Biochemist: The target is ribosomal protein S14 from Burkholderia, possibly just one domain of it, and the binder is a nanobody.

Target sequence: MNAHVQVLERSERLLVVRWVEPGRAHFGEQHWKPGRARHPGVCVLSGVQIAYGDEVFRPSGRPTPRNARAMILAVALDGADRARGSGA

Starting design: EVQLVESGGRLVRTGGSLRLSCAASGRTFSILFMGWFRQAPGKEREVVAAIIWSRGTTWHADFVKGRFTISRDNAKNTVYLQMNSLKPEDTAVYYCAALVRDSSGIYSRYWGQGTQVTVSS

Predicted structure:
Amino acid sequence: MNAHVQVLERSERLLVVRWVEPGRAHFGEQHWKPGRARHPGVCVLSGVQIAYGDEVFRPSGRPTPRNARAMILAVALDGADRARGSGA
Amino acid sequence: EVQLVESGGRLVRTGGSLRLSCAASGRTFSILFMGWFRQAPGKEREVVAAIIWSRGTTWHADFVKGRFTISRDNAKNTVYLQMNSLKPEDTAVYYCAALVRDSSGIYSRYWGQGTQVTVSS
């Protein structure tokens, strides 16, 4: 998958995702909802494998979006402390 | 803006070892994930290993289990890939990637420029 993916906003019930896949799909602020994985796959943010039943966020909305099978693992978004920048 | 700088790629013989490193630098940011991907000529980029930054939990692809180990130096925002028992099929450009949350709360994935690993017979 050659999509450029950013999570613009996150809450327990919603992600706002920017999805840019040149020549195929562009979503400036796509809403993703929490759920369980309905199929195995790969997390589009982290690249880690997803098993059936893993906690994920998936695209929502009608008509069914072109990227409807995409998933983001919920644990990939678990909070991280701000890293100290190296000043480079 | 976050920059990722890989180093350590070179030519080695089958059975040899290498250690790759990747340092993240830039303005204020929080690292969520760092990992290594690879891309061989004519193939799609594939994940090799990753680490969840806050907990240090690691993941390795099945094709490298027992041979490659990801680790980190949290204070230096640096991730390492120890590569042992190298095979010719490990020949690829190895890319560092980081998932970062910036000061505005936006999550973005950044890529390094890549470092070439070549494993000869």

How does the nanobody sit?

Structural biologist: The structures and binding effects are all computed, not measured, and may be mistaken. Numbering runs sequentially along each chain, without an antibody scheme.

CDR3 lies along a target strand. Its Y107 makes a backbone-to-backbone hydrogen bond with target V7 and rests against V7, R10 and L77. Binder I106 touches target Q6 and L8, and binder S108 hydrogen-bonds to that glutamine. Binder L99 and R109 meet target L45, with the arginine also hydrogen-bonding to the target backbone at V44 and L45. In CDR1, L32 touches target A80, and F33 covers target S46 and V48. Framework F37 lies against target G47.

Biochemist: What happens with G26V in CDR1 and Y107Q in CDR3?

Structural biologist: The pair is predicted to impair binding. G26 has no stable contact, whereas Y107 lies against target V7, R10 and L77. Losing the ring may cost that packing, but the design cannot be placed reliably, and either mutation could be responsible.

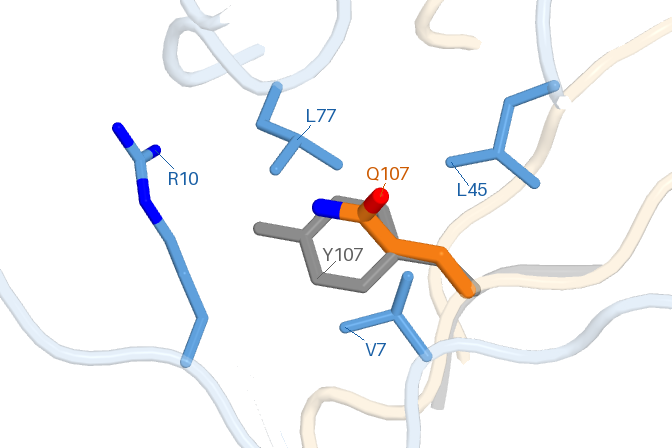
Y107Q overlaid on the parent's pose, with the old side chain gray, the new one orange, and target V7, R10, L45 and L77 blue. Throughout, dashed lines are the polar contacts of just the one model drawn; only those that persist from model to model count as bonds in the text.

Biochemist: And S108Q with R109L?

Structural biologist: They are expected to hurt, and no dependable pose emerges. Leucine's side chain cannot replace arginine's hydrogen bonds to the target backbone, and glutamine may be too long to copy serine's bond to target Q6.

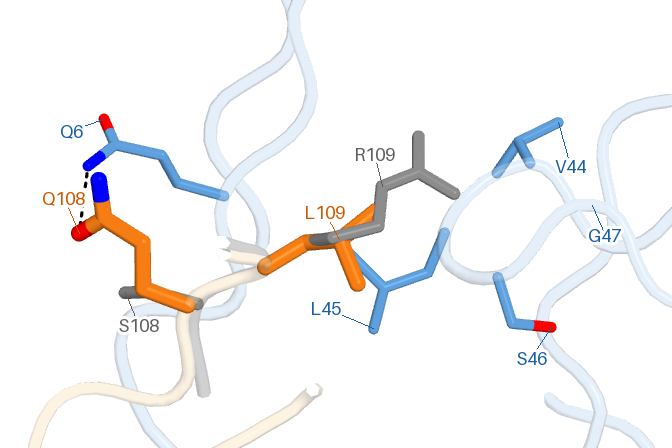
R109L and S108Q beside target Q6, V44 and L45.

Biochemist: How about G26I with Y107F?

Structural biologist: The calculation disfavors it. Phenylalanine retains the ring that meets target V7, R10 and L77, dropping only the hydroxyl. That group may matter, or replacing flexible G26 may strain CDR1. With the placement uncertain, the contacts cannot decide.

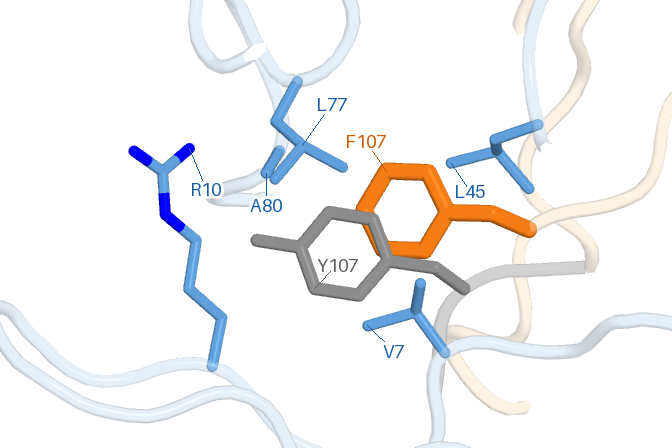
Y107F with target V7, R10 and L77.

Biochemist: What do D102Y and R109K do in CDR3?

Structural biologist: The predicted effect is negative, and the pose is unresolved. D102 has no lasting partner on the target. Lysine preserves the charge at 109 but lacks arginine's branched head, which may help it reach both target V44 and L45.

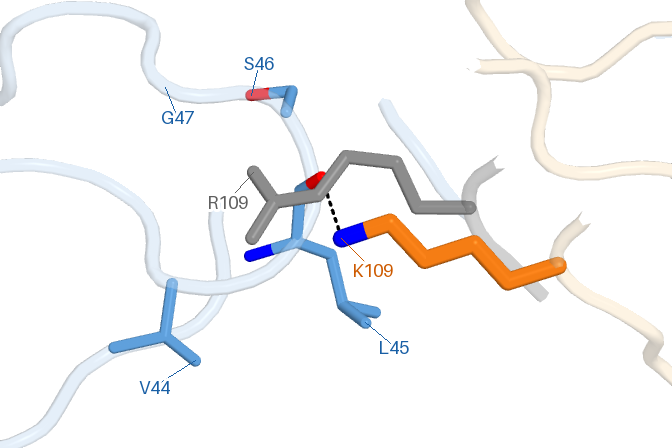
R109K near target V44, L45, S46 and G47.

Biochemist: What about L99I and R109Q?

Structural biologist: Predicted binding is essentially unchanged, so the starting design remains the parent. The pose shifts, and I99 touches target S46 as well as L45. Q109 keeps the hydrogen bond to the target's L45 backbone but loses the V44 bond and the packing against L45. Gains and losses may cancel.

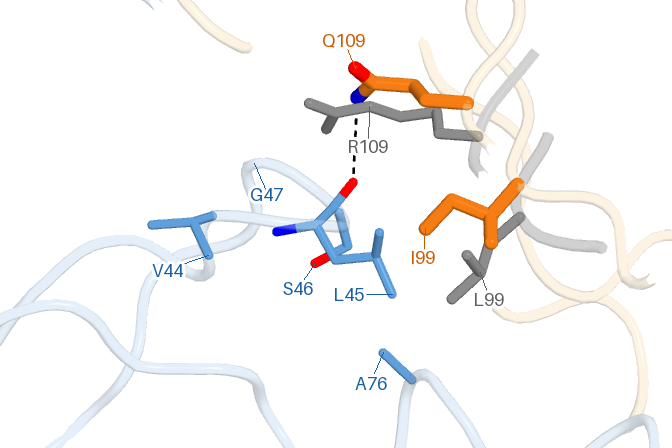
R109Q and L99I with target V44, L45, S46 and A76.

Biochemist: And I31M with F33Y, both in CDR1?

Structural biologist: These are predicted to diminish binding, leaving no trustworthy pose. I31 makes no consistent contact, while F33 sits on target S46 and V48. An added hydroxyl might crowd that patch or be buried without a partner.

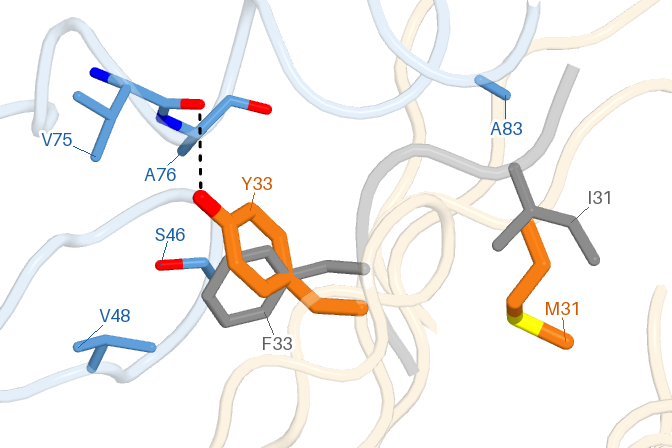
F33Y and I31M near target S46, V48, V75 and A76.

Biochemist: How does S108L with R109M fare?

Structural biologist: It is disfavored by the calculation. Its geometry is uncertain, but these hydrophobic side chains cannot donate hydrogen bonds, so the links to target Q6 and the V44 and L45 backbone are probably lost.

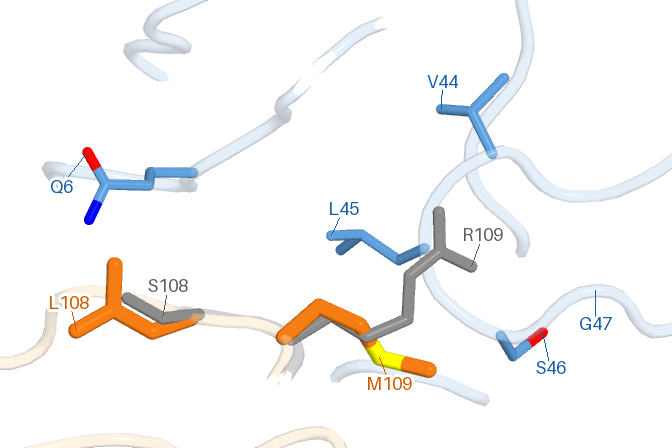
R109M and S108L overlaid on the parent's pose, beside target Q6, V44 and L45.

Biochemist: What of S30Y in CDR1 with I106L?

Structural biologist: That combination is expected to hurt. S30 has no regular target contact, so tyrosine adds bulk of uncertain use. Leucine branches differently from I106 and might fit target Q6 and L8 less well, though there is no reliable pose to confirm it.

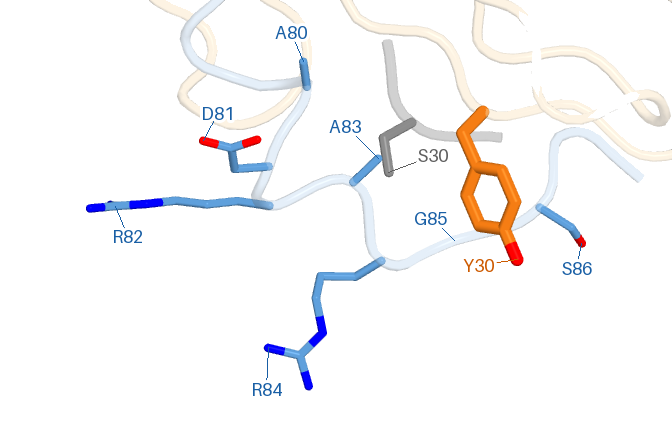
S30Y with the target stretch from A80 to S86.

Biochemist: And F33M with S54G in CDR2?

Structural biologist: This design is predicted to improve binding and becomes the parent. The nanobody shifts, and M33 keeps target S46 and V48 while also reaching A76. A flexible hydrophobic chain may follow this surface better than a rigid ring. S54 grazes target G79 and A80, whereas G54 brushes only G79. Glycine could ease the loop's fit, so neither mutation earns sole credit.

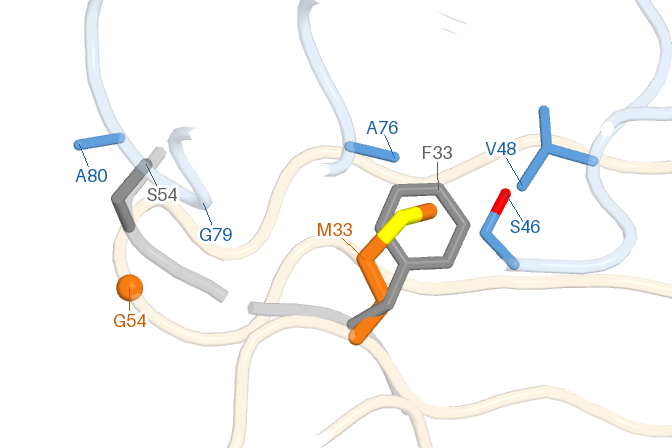
F33M and S54G with target S46, V48, A76, G79 and A80.

Biochemist: From that parent, what do M33W and R109V do?

Structural biologist: They are predicted to impair binding severely, with no credible placement. Tryptophan may be too large for methionine's spot among target S46, V48 and A76. In this parent R109 leans on target L45 and hydrogen-bonds to the V44 backbone, a bond valine's side chain cannot make.

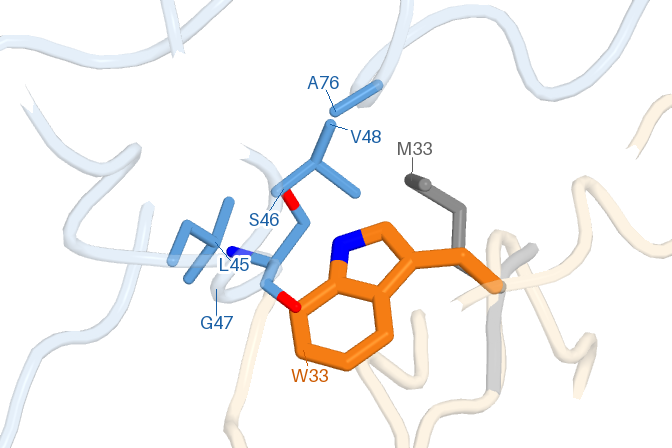
M33W overlaid on the parent's pose, among target S46, V48 and A76.

Biochemist: And M33Y with R109W?

Structural biologist: The predicted effect is strongly negative. Rigid aromatics replace flexible chains at two sites along the target's V44 to V48 stretch. Crowding is plausible, but remains an inference because the pose is unsettled.

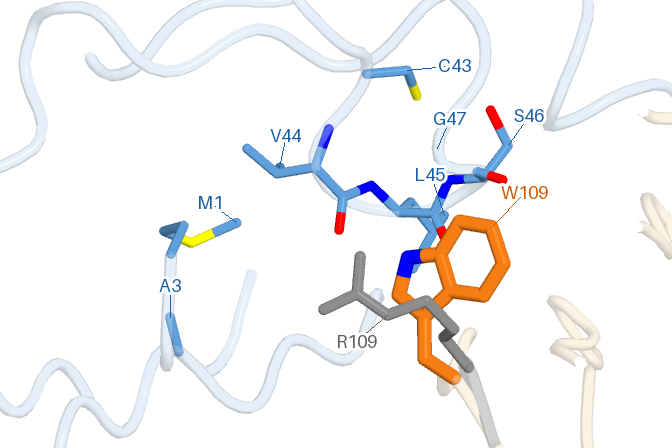
R109W overlaid on the parent's pose, near target C43, V44, L45 and S46.

Biochemist: How about I52Q in CDR2 with I106N?

Structural biologist: The calculation heavily disfavors them and gives no firm pose. I52 only skims target V75 and G79, while I106 rests on target Q6 and L8. Both become polar amides, and asparagine in particular seems a poor partner for the target's leucine.

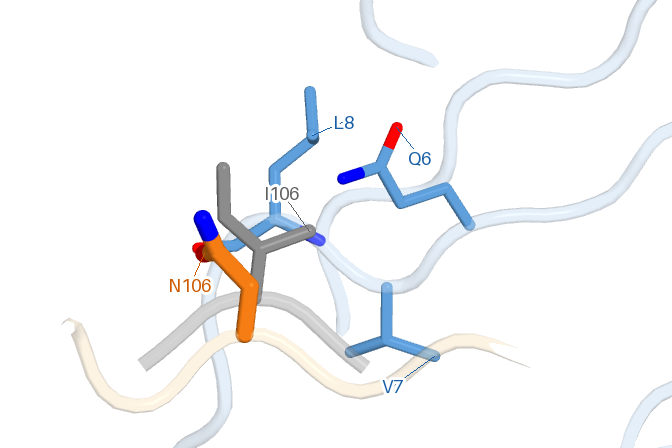
I106N beside target Q6, V7 and L8.

Biochemist: What follows from S108A and R109Y?

Structural biologist: They are expected to hurt badly. Alanine removes the hydroxyl that can bond to target Q6, and tyrosine probably cannot mimic arginine's approach to the target's V44 backbone. The new contacts cannot be assigned with confidence.

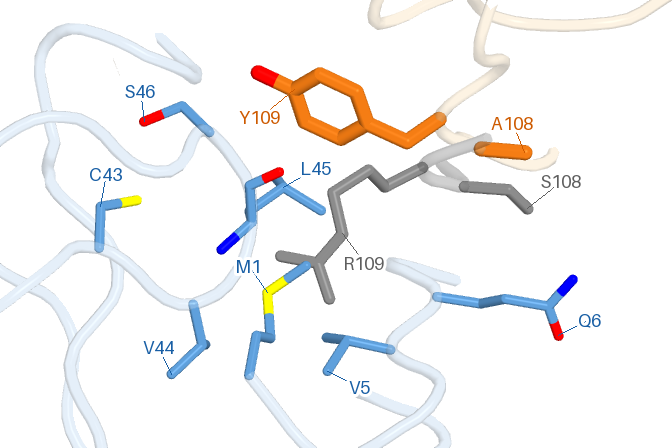
R109Y and S108A with target Q6, V44 and L45.

Biochemist: And R55D in CDR2 with L99F?

Structural biologist: This pair is predicted to diminish binding sharply. R55 lies against target D81, so aspartate could bring two negative charges together. Phenylalanine may overfill the space L99 occupies by target L45 and A76. Without a dependable pose, both explanations stay open.

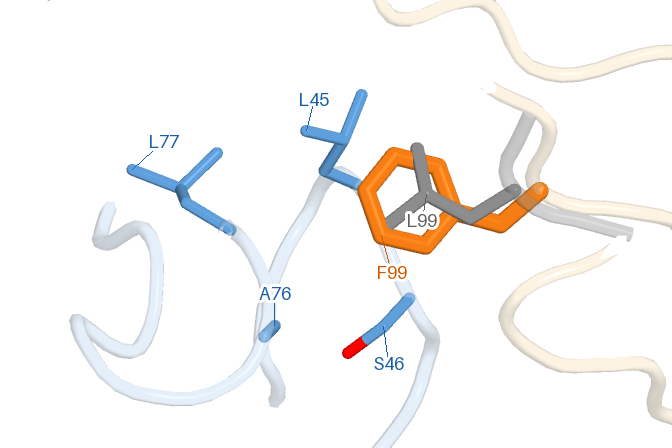
L99F among target L45, S46, A76 and L77.

Biochemist: What about L99I with Y107R?

Structural biologist: The design is favored by the calculation, and both mutations carry forward. I99 keeps target L45 and trades A76 for S46. R107 preserves what tyrosine does in the parent: backbone pairing with target V7, packing against V7, R10 and L77, and a hydrogen bond to the L77 backbone. Arginine's long stem can apparently stand in for the ring, but such similar contacts don't explain the gain.

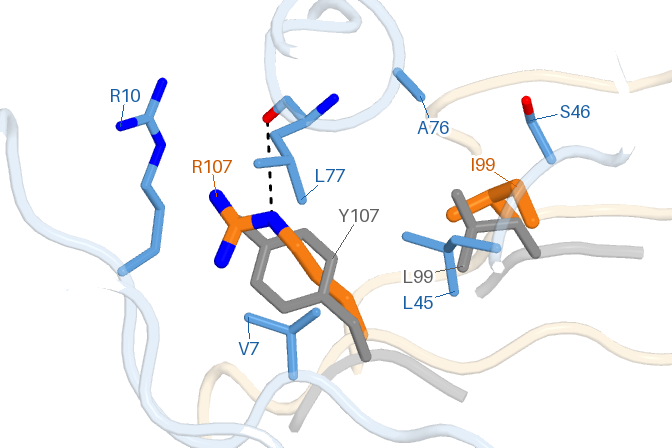
Y107R and L99I with target V7, R10, L45, S46, A76 and L77.

Biochemist: How do R101Y and R107Q fare in CDR3?

Structural biologist: Their predicted effect is large and negative, with the placement in doubt. R101 has no persistent contact, though it could influence the loop's shape. Glutamine is shorter than R107 and may fail to span target V7, R10 and L77 or reach the L77 backbone.

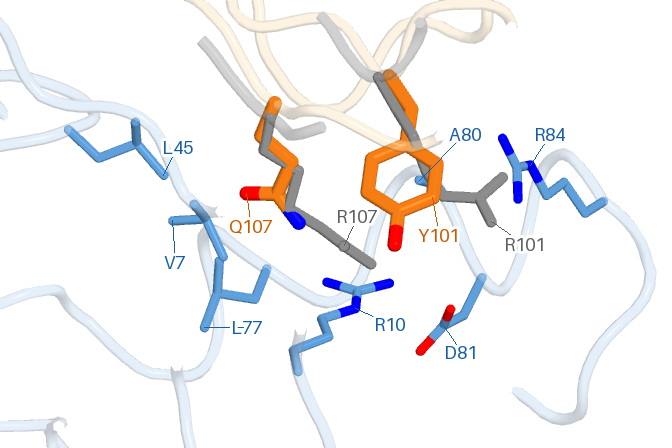
R107Q and R101Y with target V7, R10, L77, D81 and R84.

Biochemist: And S30K with I52T?

Structural biologist: They are predicted to boost binding, giving a new parent. Neither serine nor lysine at 30 engages the target steadily. In the outgoing parent I52 rests on target V75 and G79, and the smaller T52 keeps only G79. Those contacts don't account for the improvement. The new model also has binder R107 in a salt bridge with target D78, so the effect may be indirect.

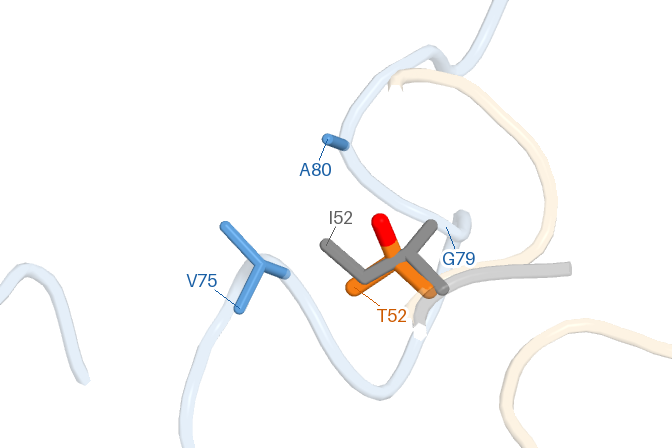
I52T beside target V75, G79 and A80.

Biochemist: What happens with G54L and R107Y?

Structural biologist: They are expected to hurt, so the parent stays. G54 makes a backbone-to-backbone hydrogen bond with target G79, whereas L54 merely rests against it, perhaps because leucine restricts the loop. Y107 keeps the backbone pairing with target V7 and the surrounding packing, but loses the L77 hydrogen bond and the D78 salt bridge. These losses seem to outweigh removing a positive charge from beside target R10.

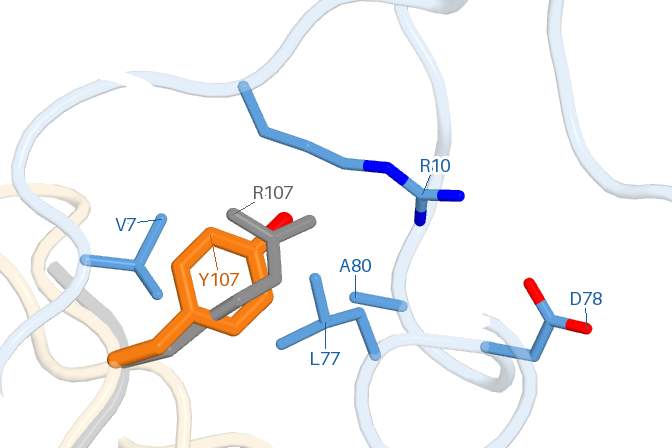
R107Y with target V7, R10, L77 and D78.

Biochemist: Which design is best overall?

Structural biologist: The one carrying S30K, F33M, I52T, S54G, L99I and Y107R. It is predicted to bind far better than the start, and its interface is modelled with confidence.

Final design: EVQLVESGGRLVRTGGSLRLSCAASGRTFKILMMGWFRQAPGKEREVVAAITWGRGTTWHADFVKGRFTISRDNAKNTVYLQMNSLKPEDTAVYYCAAIVRDSSGIRSRYWGQGTQVTVSS

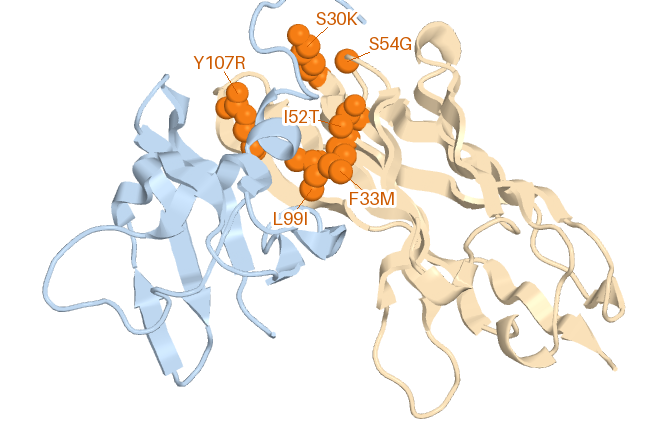
The whole final complex, with the target pale blue, the binder pale orange and side chains that differ from the start as orange spheres.

Biochemist: So what does this target want from a binder?

Structural biologist: Mutations come in pairs throughout, so single-position preferences are inferences. The predictions favor a CDR3 that pairs its backbone with target V7 and offers a long, positive arginine at 107 to reach target L77 and D78. Beside it, they favor hydrophobic I106 against target L8, small polar S108 for target Q6, and a hydrogen-bond donor at 109 for the backbone around target L45. Arginine serves there and glutamine is tolerated alongside I99, but the lysine design is disfavored.

Around target L45, S46 and A76, they favor medium-sized hydrophobic side chains, M33 and I99. In CDR2, they favor compact T52 and G54 against target G79. Binder L32 on target L77 and D78, binder F37 and V47 on target G47, and binder W59 on target V48 and V75 complete the interface, though no design varies them.

The predictions argue against tyrosine or tryptophan at binder position 33, phenylalanine at 99, leucine at 54, asparagine or leucine at 106, glutamine at 107, replacing S108, hydrophobic residues at 109, and an acidic residue facing target D81.